The target is a bacterial PIN domain-containing protein. Its site is a mostly helical surface, where a hydrophobic patch lies among polar and charged side chains.

Target sequence: MIKRVFIDTDIILDVALAREPFFTASKIILAMAENNIIIGNISSNCVANIYYILRKSGGDNKARKFILNIVKYITVIVINHRNVLDSLRSKFSDFEDALQHSSAVENQCEYIITRNIEDYKNAKIKVLLPEEFIGMF

The binder is an 85-residue minibinder that meets this surface with two helices.

Starting sequence: GNLTKAEKERLKAQKRAEFRRKIAAANAESRKKKRAVYDRFKRLGISTESEAYKAEMQPLNDELGRKVLNIFKNLVAAPRAIEAN

Here is the predicted structure of the unmutated complex.
């Protein structure tokens, strides 16, 4: 069965900004999604963050082109009222991470792929580094 | 297919090892090229925020990306085909 995976914002940005030494592992995660090895998910608030960061670094047109390309193969999942309430009641130290986690749980993601494992120590979903997830294949 | 479970696992392990070797080689080659660009710009006193620096880095990033995708397609996807048989 194809695994449903939540992809943290930094994984997307590693690829978009060619951030060393993380680029290659993050590129493989996106390639897994593009080749239907996984069902990759990001939340709508993550898309906003990605756009803002990419616009500052390379301008509006470049940011839009990149995001339009990745959403062809990565599912954008919603942040809804329940996700906000769950996040406010959670023990997560970062509110954005709480929103992402709540949305990932609701959308049956089996894994969260992130470089910031400590940020997700209270997660209900398995949290893996890109390299750890790749090593399962 | 007519492969046993053990034969399928051995082939997948072999492909994973080859995958890791090729990824490591691609990263090492790219780091060497990027280091050379960085060192040259440092010697010339040209900022790594300059358009000239970015213009030299972009094709190296594109090259690495293409190599990674090719390695992935040829080596990671093959274990999934073995499983299906």
């Amino acid at each position: 069965m194809i695994k449903r995976v939540f992809i943290d914002t930094d994984i997307i940005l590693d690829v978009a900004l060619a951030r060393e030494p993380f680029f290659t592992a993050s590129k493989i995660i996106l390639a897994m999604a593009e080749n239907n090895i996984i069902i990759g998910n990001i939340s709508s608030n993550c898309v906003a963050n990605i756009y803002y960061i990419l616009r500052k670094s390379g301008g509006d047109n470049k940011a839009r082109k990149f995001i339009l390309n990745i959403v062809k193969y990565i599912t954008v999942i919603v942040i809804n009222h329940r996700n906000v309430l769950d996040s406010l009641r959670s023990k997560f130290s970062d509110f954005e991470d709480a929103l992402q986690h709540s949305s990932a749980v609701e959308n049956q993601c089996e894994y969260i792929i992130t470089r910031n494992i400590e940020d997700y120590k209270n997660a209900k979903i398995k949290v893996l580094l890109p390299e750890e997830f790749i090593g399962m294949f | 297919g007519n492969l046993t479970k053990a034969e399928k696992e051995r082939l997948k392990a072999q492909k994973r090892a080859e995958f890791r070797r090729k990824i490591a080689a691609a990263n090492a080659e790219s780091r060497k090229k990027k280091r050379a660009v960085y060192d040259r710009f440092k010697r010339l006193g040209i900022s790594t925020e300059s358009e000239a620096y970015k213009a030299e880095m972009q094709p190296l990033n594109d090259e690495l990306g293409r190599k990674v995708l090719n390695i992935f397609k040829n080596l990671v996807a093959a274990p999934r085909a073995i499983e299906a048989n």

All structures and binding effects described here are inferred by computation, and none has been observed experimentally. Each trial makes mutations in the template, meaning the best binder so far.

Trial 1 puts leucine in place of Asn27 and aspartate in place of Gly65, and predicted binding is far weaker. Asn27, on the first helix, hydrogen-bonds to target Thr24, while Gly65, on the second, grazes target Phe23 and Lys27. The variant has no reliable pose; the lost hydrogen bond or a charge forced into a tight space could be responsible.

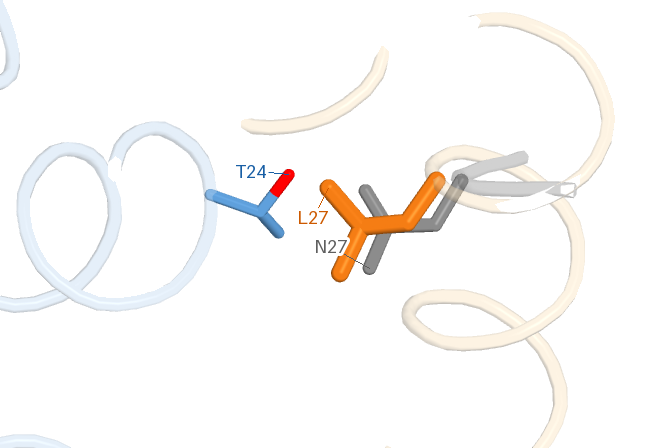
Leucine in place of Asn27, overlaid on the template pose, with the old side chain gray, the new one orange and target Thr24 blue. Throughout, dashed lines are the polar contacts of just the one model drawn; the text follows the consensus of the predictions, so the two can differ.

With phenylalanine in place of Arg16 in trial 2, predicted affinity decreases sharply. The arginine lies on the first helix against target Phe137. The variant cannot be placed with confidence, perhaps because a rigid ring fits poorly where a flexible, polar chain does well.

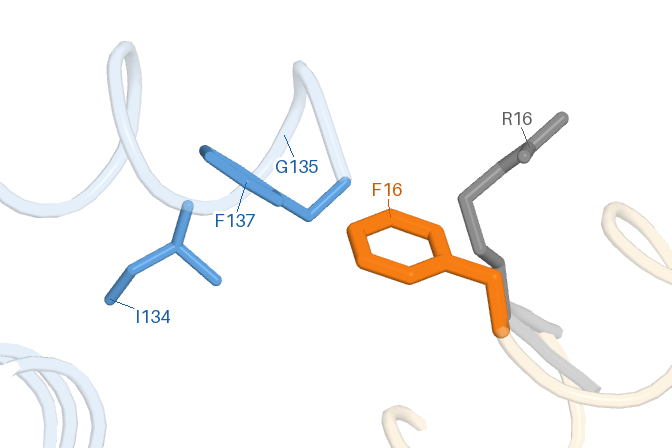
Phenylalanine in place of Arg16, overlaid near target Ile134, Gly135 and Phe137.

Trial 3 has proline in place of Arg20, and the predicted effect is strongly negative. Arg20 only brushes target Gly135, so the loss of a credible complex more likely reflects proline distorting the first helix.

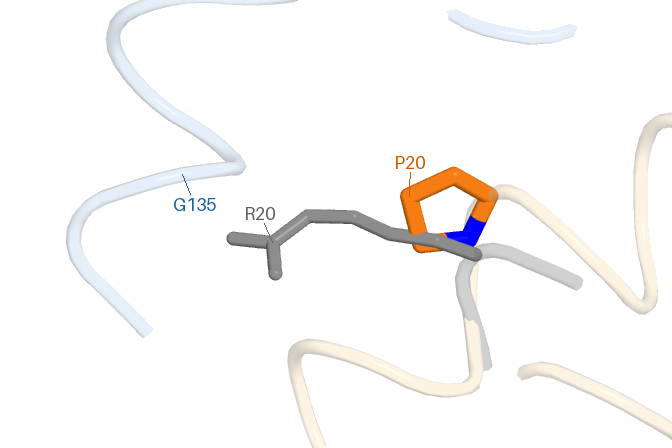
Proline in place of Arg20, overlaid near target Gly135.

In trial 4, leucine in place of Lys73 makes predicted binding stronger. The lysine, on the second helix, has no lasting partner, whereas leucine rests against target Asn35, plausibly extending the nonpolar face beside binder Phe72. Binder Glu51 also gains a salt bridge to target Lys62, although binder Arg16, Asn27 and Phe72 each give up some packing. This variant becomes the template.

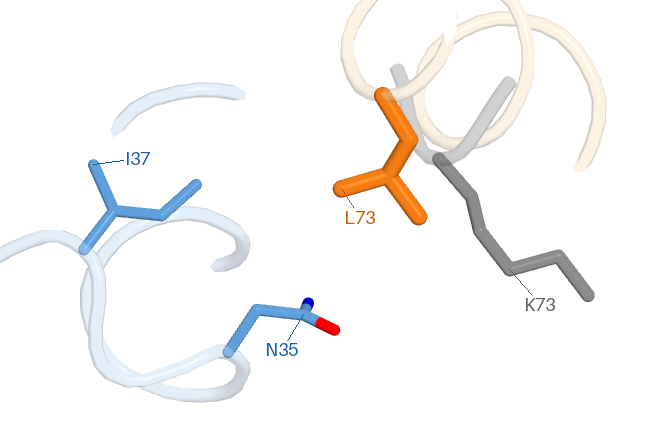
Leucine in place of Lys73, with target Asn35 and Ile37.

Trial 5 pairs serine in place of Thr4 with leucine in place of Phe19, and is inferior by the score. Position 4, in a loop, engages nothing either way. On the first helix, Phe19 lies against target Ile28 and Ile134, but leucine only skims the latter. Binder Arg16 also loses a hydrogen bond to the backbone of target Phe137. Despite new packing along the second helix, the missing ring seems the likelier cost.

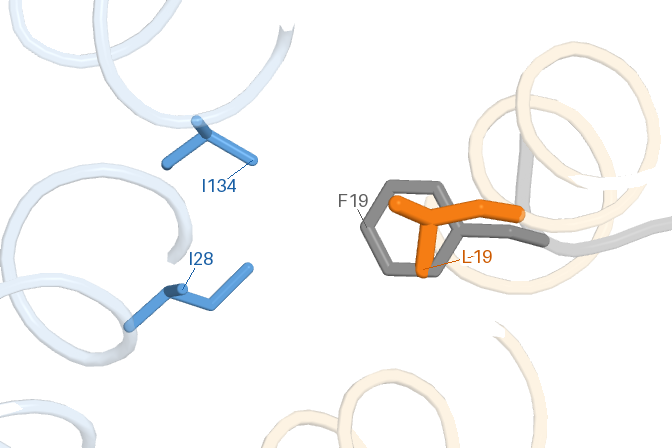
Leucine in place of Phe19, with target Ile28 and Ile134.

Glutamate in place of Lys34, in trial 6, leaves predicted binding much weaker. This first-helix lysine forms a salt bridge with target Glu20. No dependable pose emerges after the reversal, which would bring two negative charges together and presumably makes them repel.

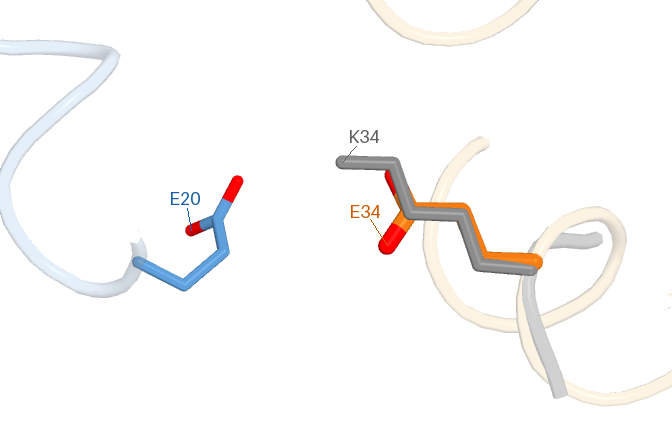
Glutamate in place of Lys34, overlaid near target Glu20.

Trial 7 brings phenylalanine in place of Leu64 and histidine in place of Leu73, with a large negative predicted effect. These second-helix leucines sit against target Phe23 and Asn35, respectively, and the variant's placement is uncertain. A ring may crowd the first position, or histidine may be too polar for the second.

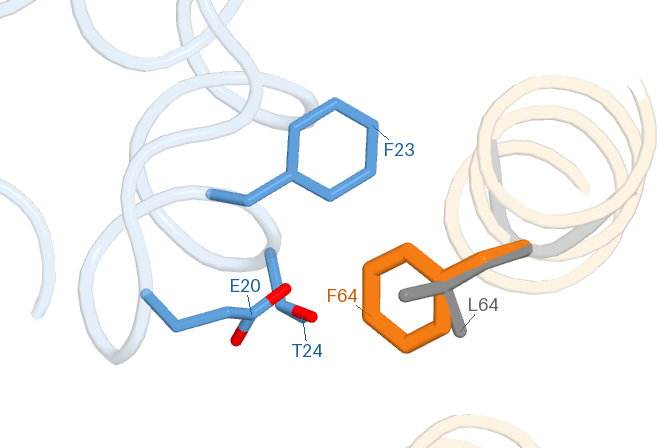
Phenylalanine in place of Leu64, overlaid near target Glu20, Phe23 and Thr24.

Trial 8 combines tyrosine in place of Phe19 with isoleucine in place of Pro79, and predicted affinity increases. Tyrosine touches target Ile28 and Ile134 more lightly than phenylalanine does, position 79 has no steady partner before or after, and binder Val68 trades target Ile28 for Lys27. These contacts do not explain the gain, though removing a proline may steady the second helix. Both mutations enter the template.

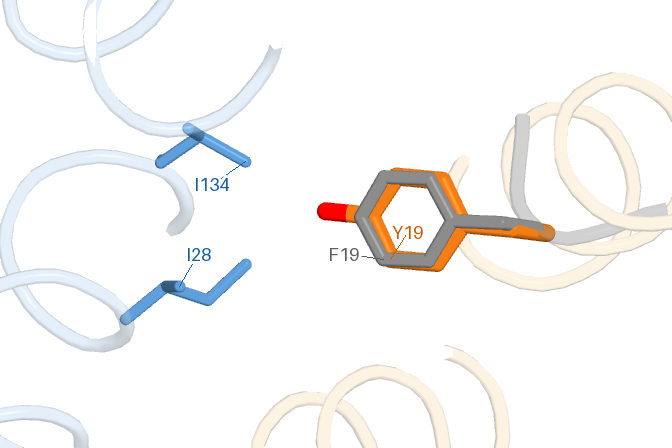
Tyrosine in place of Phe19, with target Ile28 and Ile134.

With leucine in place of Val68 and glutamate in place of Phe72, trial 9 is far inferior by the score. Both sit centrally on the second helix, Val68 against target Thr24 and Lys27, and Phe72 among target Ile28, Met32 and Ile134. No convincing complex results. Burying a carboxylate in that greasy patch is probably costly, though the larger leucine could contribute.

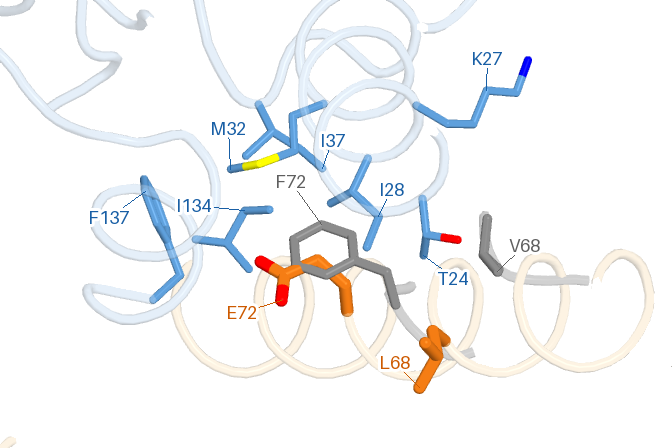
Glutamate in place of Phe72 and leucine in place of Val68, with target residues including Thr24, Lys27, Ile28, Met32 and Ile134.

In trial 10, valine in place of Ile23 and arginine in place of Lys54 give weaker predicted binding. Ile23, on the first helix, leans on target Thr24, which the shorter valine scarcely reaches. On the second helix, arginine fails to keep the lysine's hydrogen bond to the backbone of target Ser57. Binder Asn61 and Leu73 lose packing too, and Val68 shifts, so the cost cannot be assigned to either mutation.

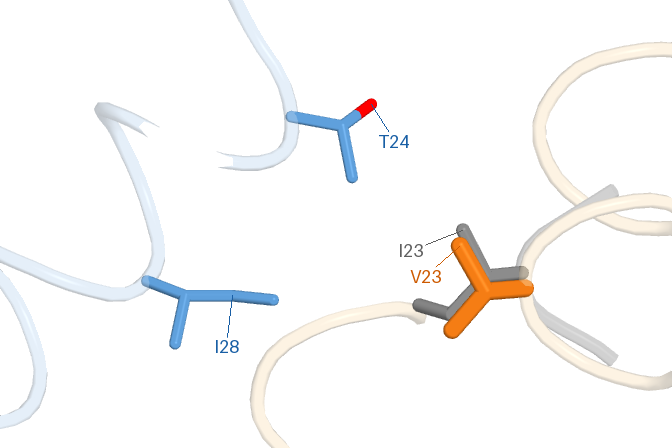
Valine in place of Ile23, with target Thr24 and Ile28.

Trial 11 takes aspartate in place of Glu51 along with glutamate in place of Phe72, and predicted affinity decreases steeply. There is no trustworthy pose to inspect. Shortening Glu51, on the second helix, could break its salt bridge to target Lys62, but suspicion again falls on a charge facing target Ile28, Met32 and Ile134.

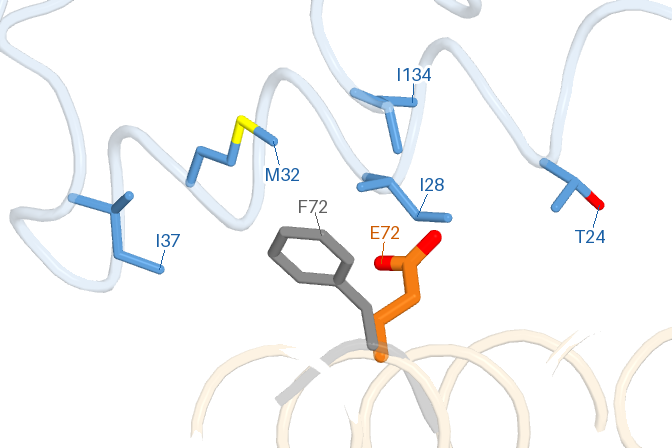
Glutamate in place of Phe72, overlaid near target Thr24, Ile28, Met32, Ile37 and Ile134.

For isoleucine in place of Phe72, in trial 12, the predicted effect is heavily negative. The side chain stays hydrophobic, yet the binder no longer docks convincingly. A branched aliphatic group apparently cannot span target Ile28, Met32 and Ile134 as the broad ring does.

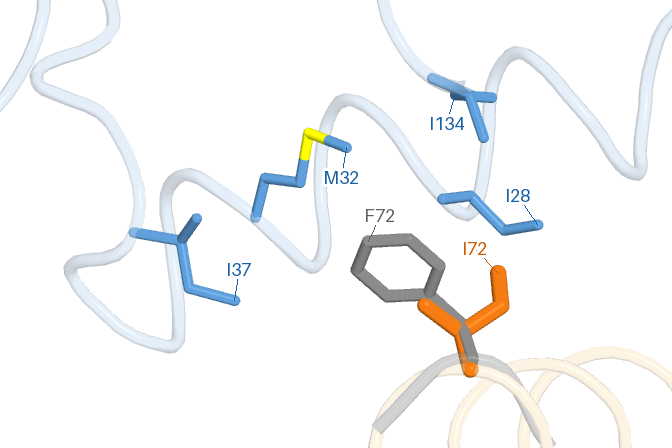
Isoleucine in place of Phe72, overlaid near target Ile28, Met32, Ile37 and Ile134.

Trial 13 sets threonine in place of Leu69, and predicted binding is far stronger. Both side chains meet target Ala31 from the second helix, but with threonine the neighbouring binder Val68 regains target Ile28. The smaller residue may let the helix settle more snugly, although that is a modest contact change for so large an effect. Thr69 joins the template.

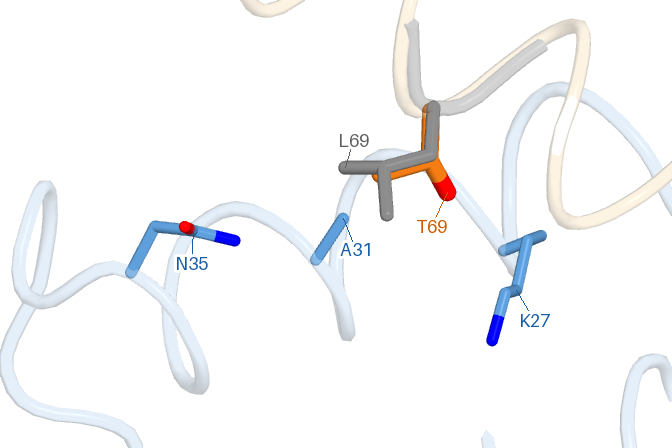
Threonine in place of Leu69, with target Lys27, Ala31 and Asn35.

Valine in place of Ile71 and glutamate in place of Ala81 leave predicted affinity about the same in trial 14. Neither second-helix position holds a contact with the target before or after, which fits their tolerance, though binder Val68 slips off target Lys27. The template is kept.

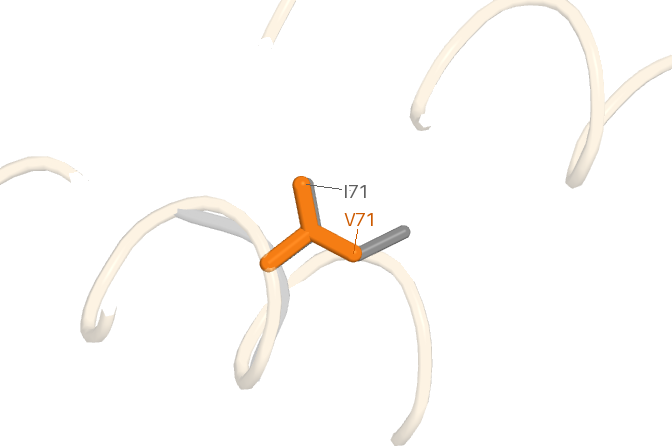
Valine in place of Ile71, with no target residue near enough to draw.

Trial 15, with asparagine in place of Phe72, is greatly inferior by the score. In this template the ring nestles among target Ile28, Met32, Ile134 and Phe137. A small polar amide would cover that patch poorly, which probably explains why no firm pose is found.

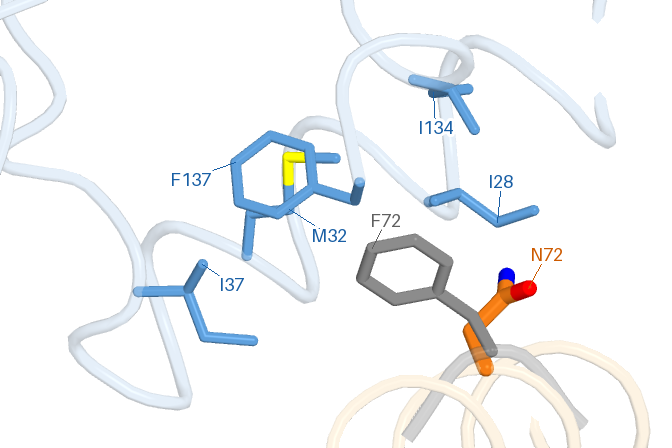
Asparagine in place of Phe72, overlaid near target Ile28, Met32, Ile37, Ile134 and Phe137.

In trial 16, threonine in place of Lys54 has an essentially neutral predicted effect. The hydrogen bond to the backbone of target Ser57 disappears, as does the salt bridge from binder Glu51 to target Lys62, suggesting that these peripheral links add little. The mutation is not carried forward.

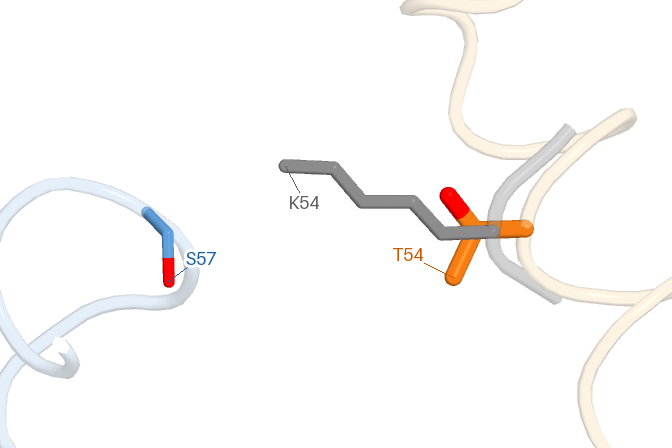
Threonine in place of Lys54, with target Ser57.

Trial 17 uses phenylalanine in place of Tyr19 and alanine in place of Lys34, and predicted binding hardly changes. Phenylalanine sits more firmly against target Ile134, while alanine gives up the salt bridge to target Glu20. Unless the two effects cancel, that bridge is dispensable, and the earlier penalty for glutamate here probably comes from repulsion. The template stands.

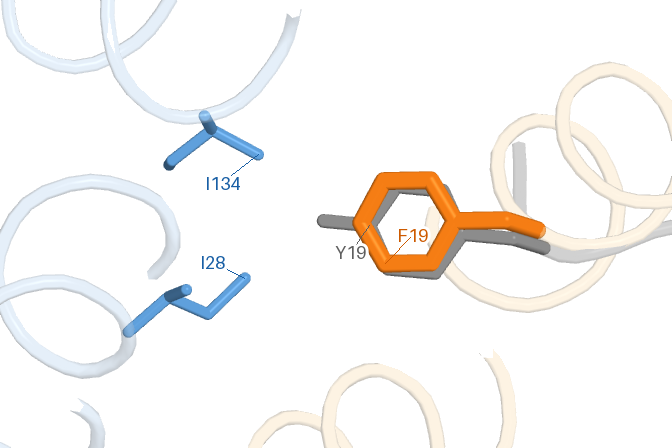
Phenylalanine in place of Tyr19, with target Ile28 and Ile134.

With aspartate in place of Glu51 and glycine in place of Lys54, trial 18 is roughly level by the score. The links to target Lys62 and Ser57 both vanish at no apparent cost. Tolerance of aspartate here also points to glutamate at binder position 72 as the trouble in trial 11. Neither mutation is adopted.

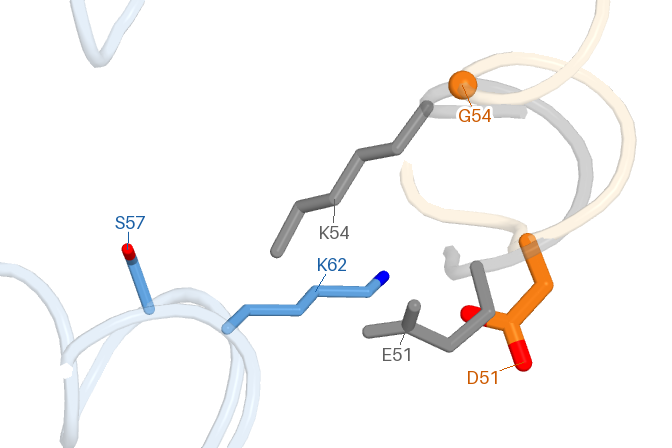
Aspartate in place of Glu51 and glycine in place of Lys54, with target Ser57 and Lys62.

The best design overall is the template from trial 13. It carries tyrosine in place of Phe19, threonine in place of Leu69, leucine in place of Lys73 and isoleucine in place of Pro79. Its predicted binding is far stronger than that of the starting design, and its interface is modelled with confidence.

Final sequence: GNLTKAEKERLKAQKRAEYRRKIAAANAESRKKKRAVYDRFKRLGISTESEAYKAEMQPLNDELGRKVTNIFLNLVAAIRAIEAN

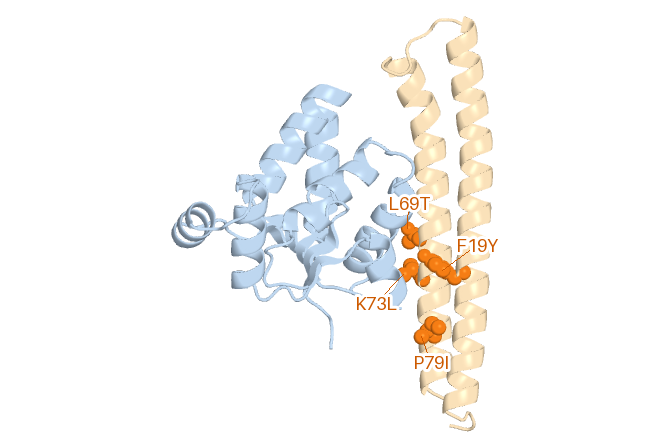
The final complex, with the target pale blue, the binder pale orange and side chains that differ from the start as orange spheres.

Against this target, the predictions favor a binder anchored by phenylalanine at position 72, covering target Ile28, Met32, Ile134 and Phe137. Along the same helix they prefer threonine to leucine at 69, facing target Ala31, and leucine to lysine at 73, facing target Asn35. Binder Leu64, Val68, Ile23 and Asn27 complete the contact around target Phe23 and Thr24. They seem worth keeping, as do glycine at 65 and an aromatic ring at 19, although each is varied only in a pair of mutations.

The polar links from binder positions 34, 51 and 54 appear optional. What the predictions disfavor is an aliphatic, polar or acidic replacement at 72, a negative charge facing target Glu20, phenylalanine in place of Arg16, and proline within the first helix at position 20.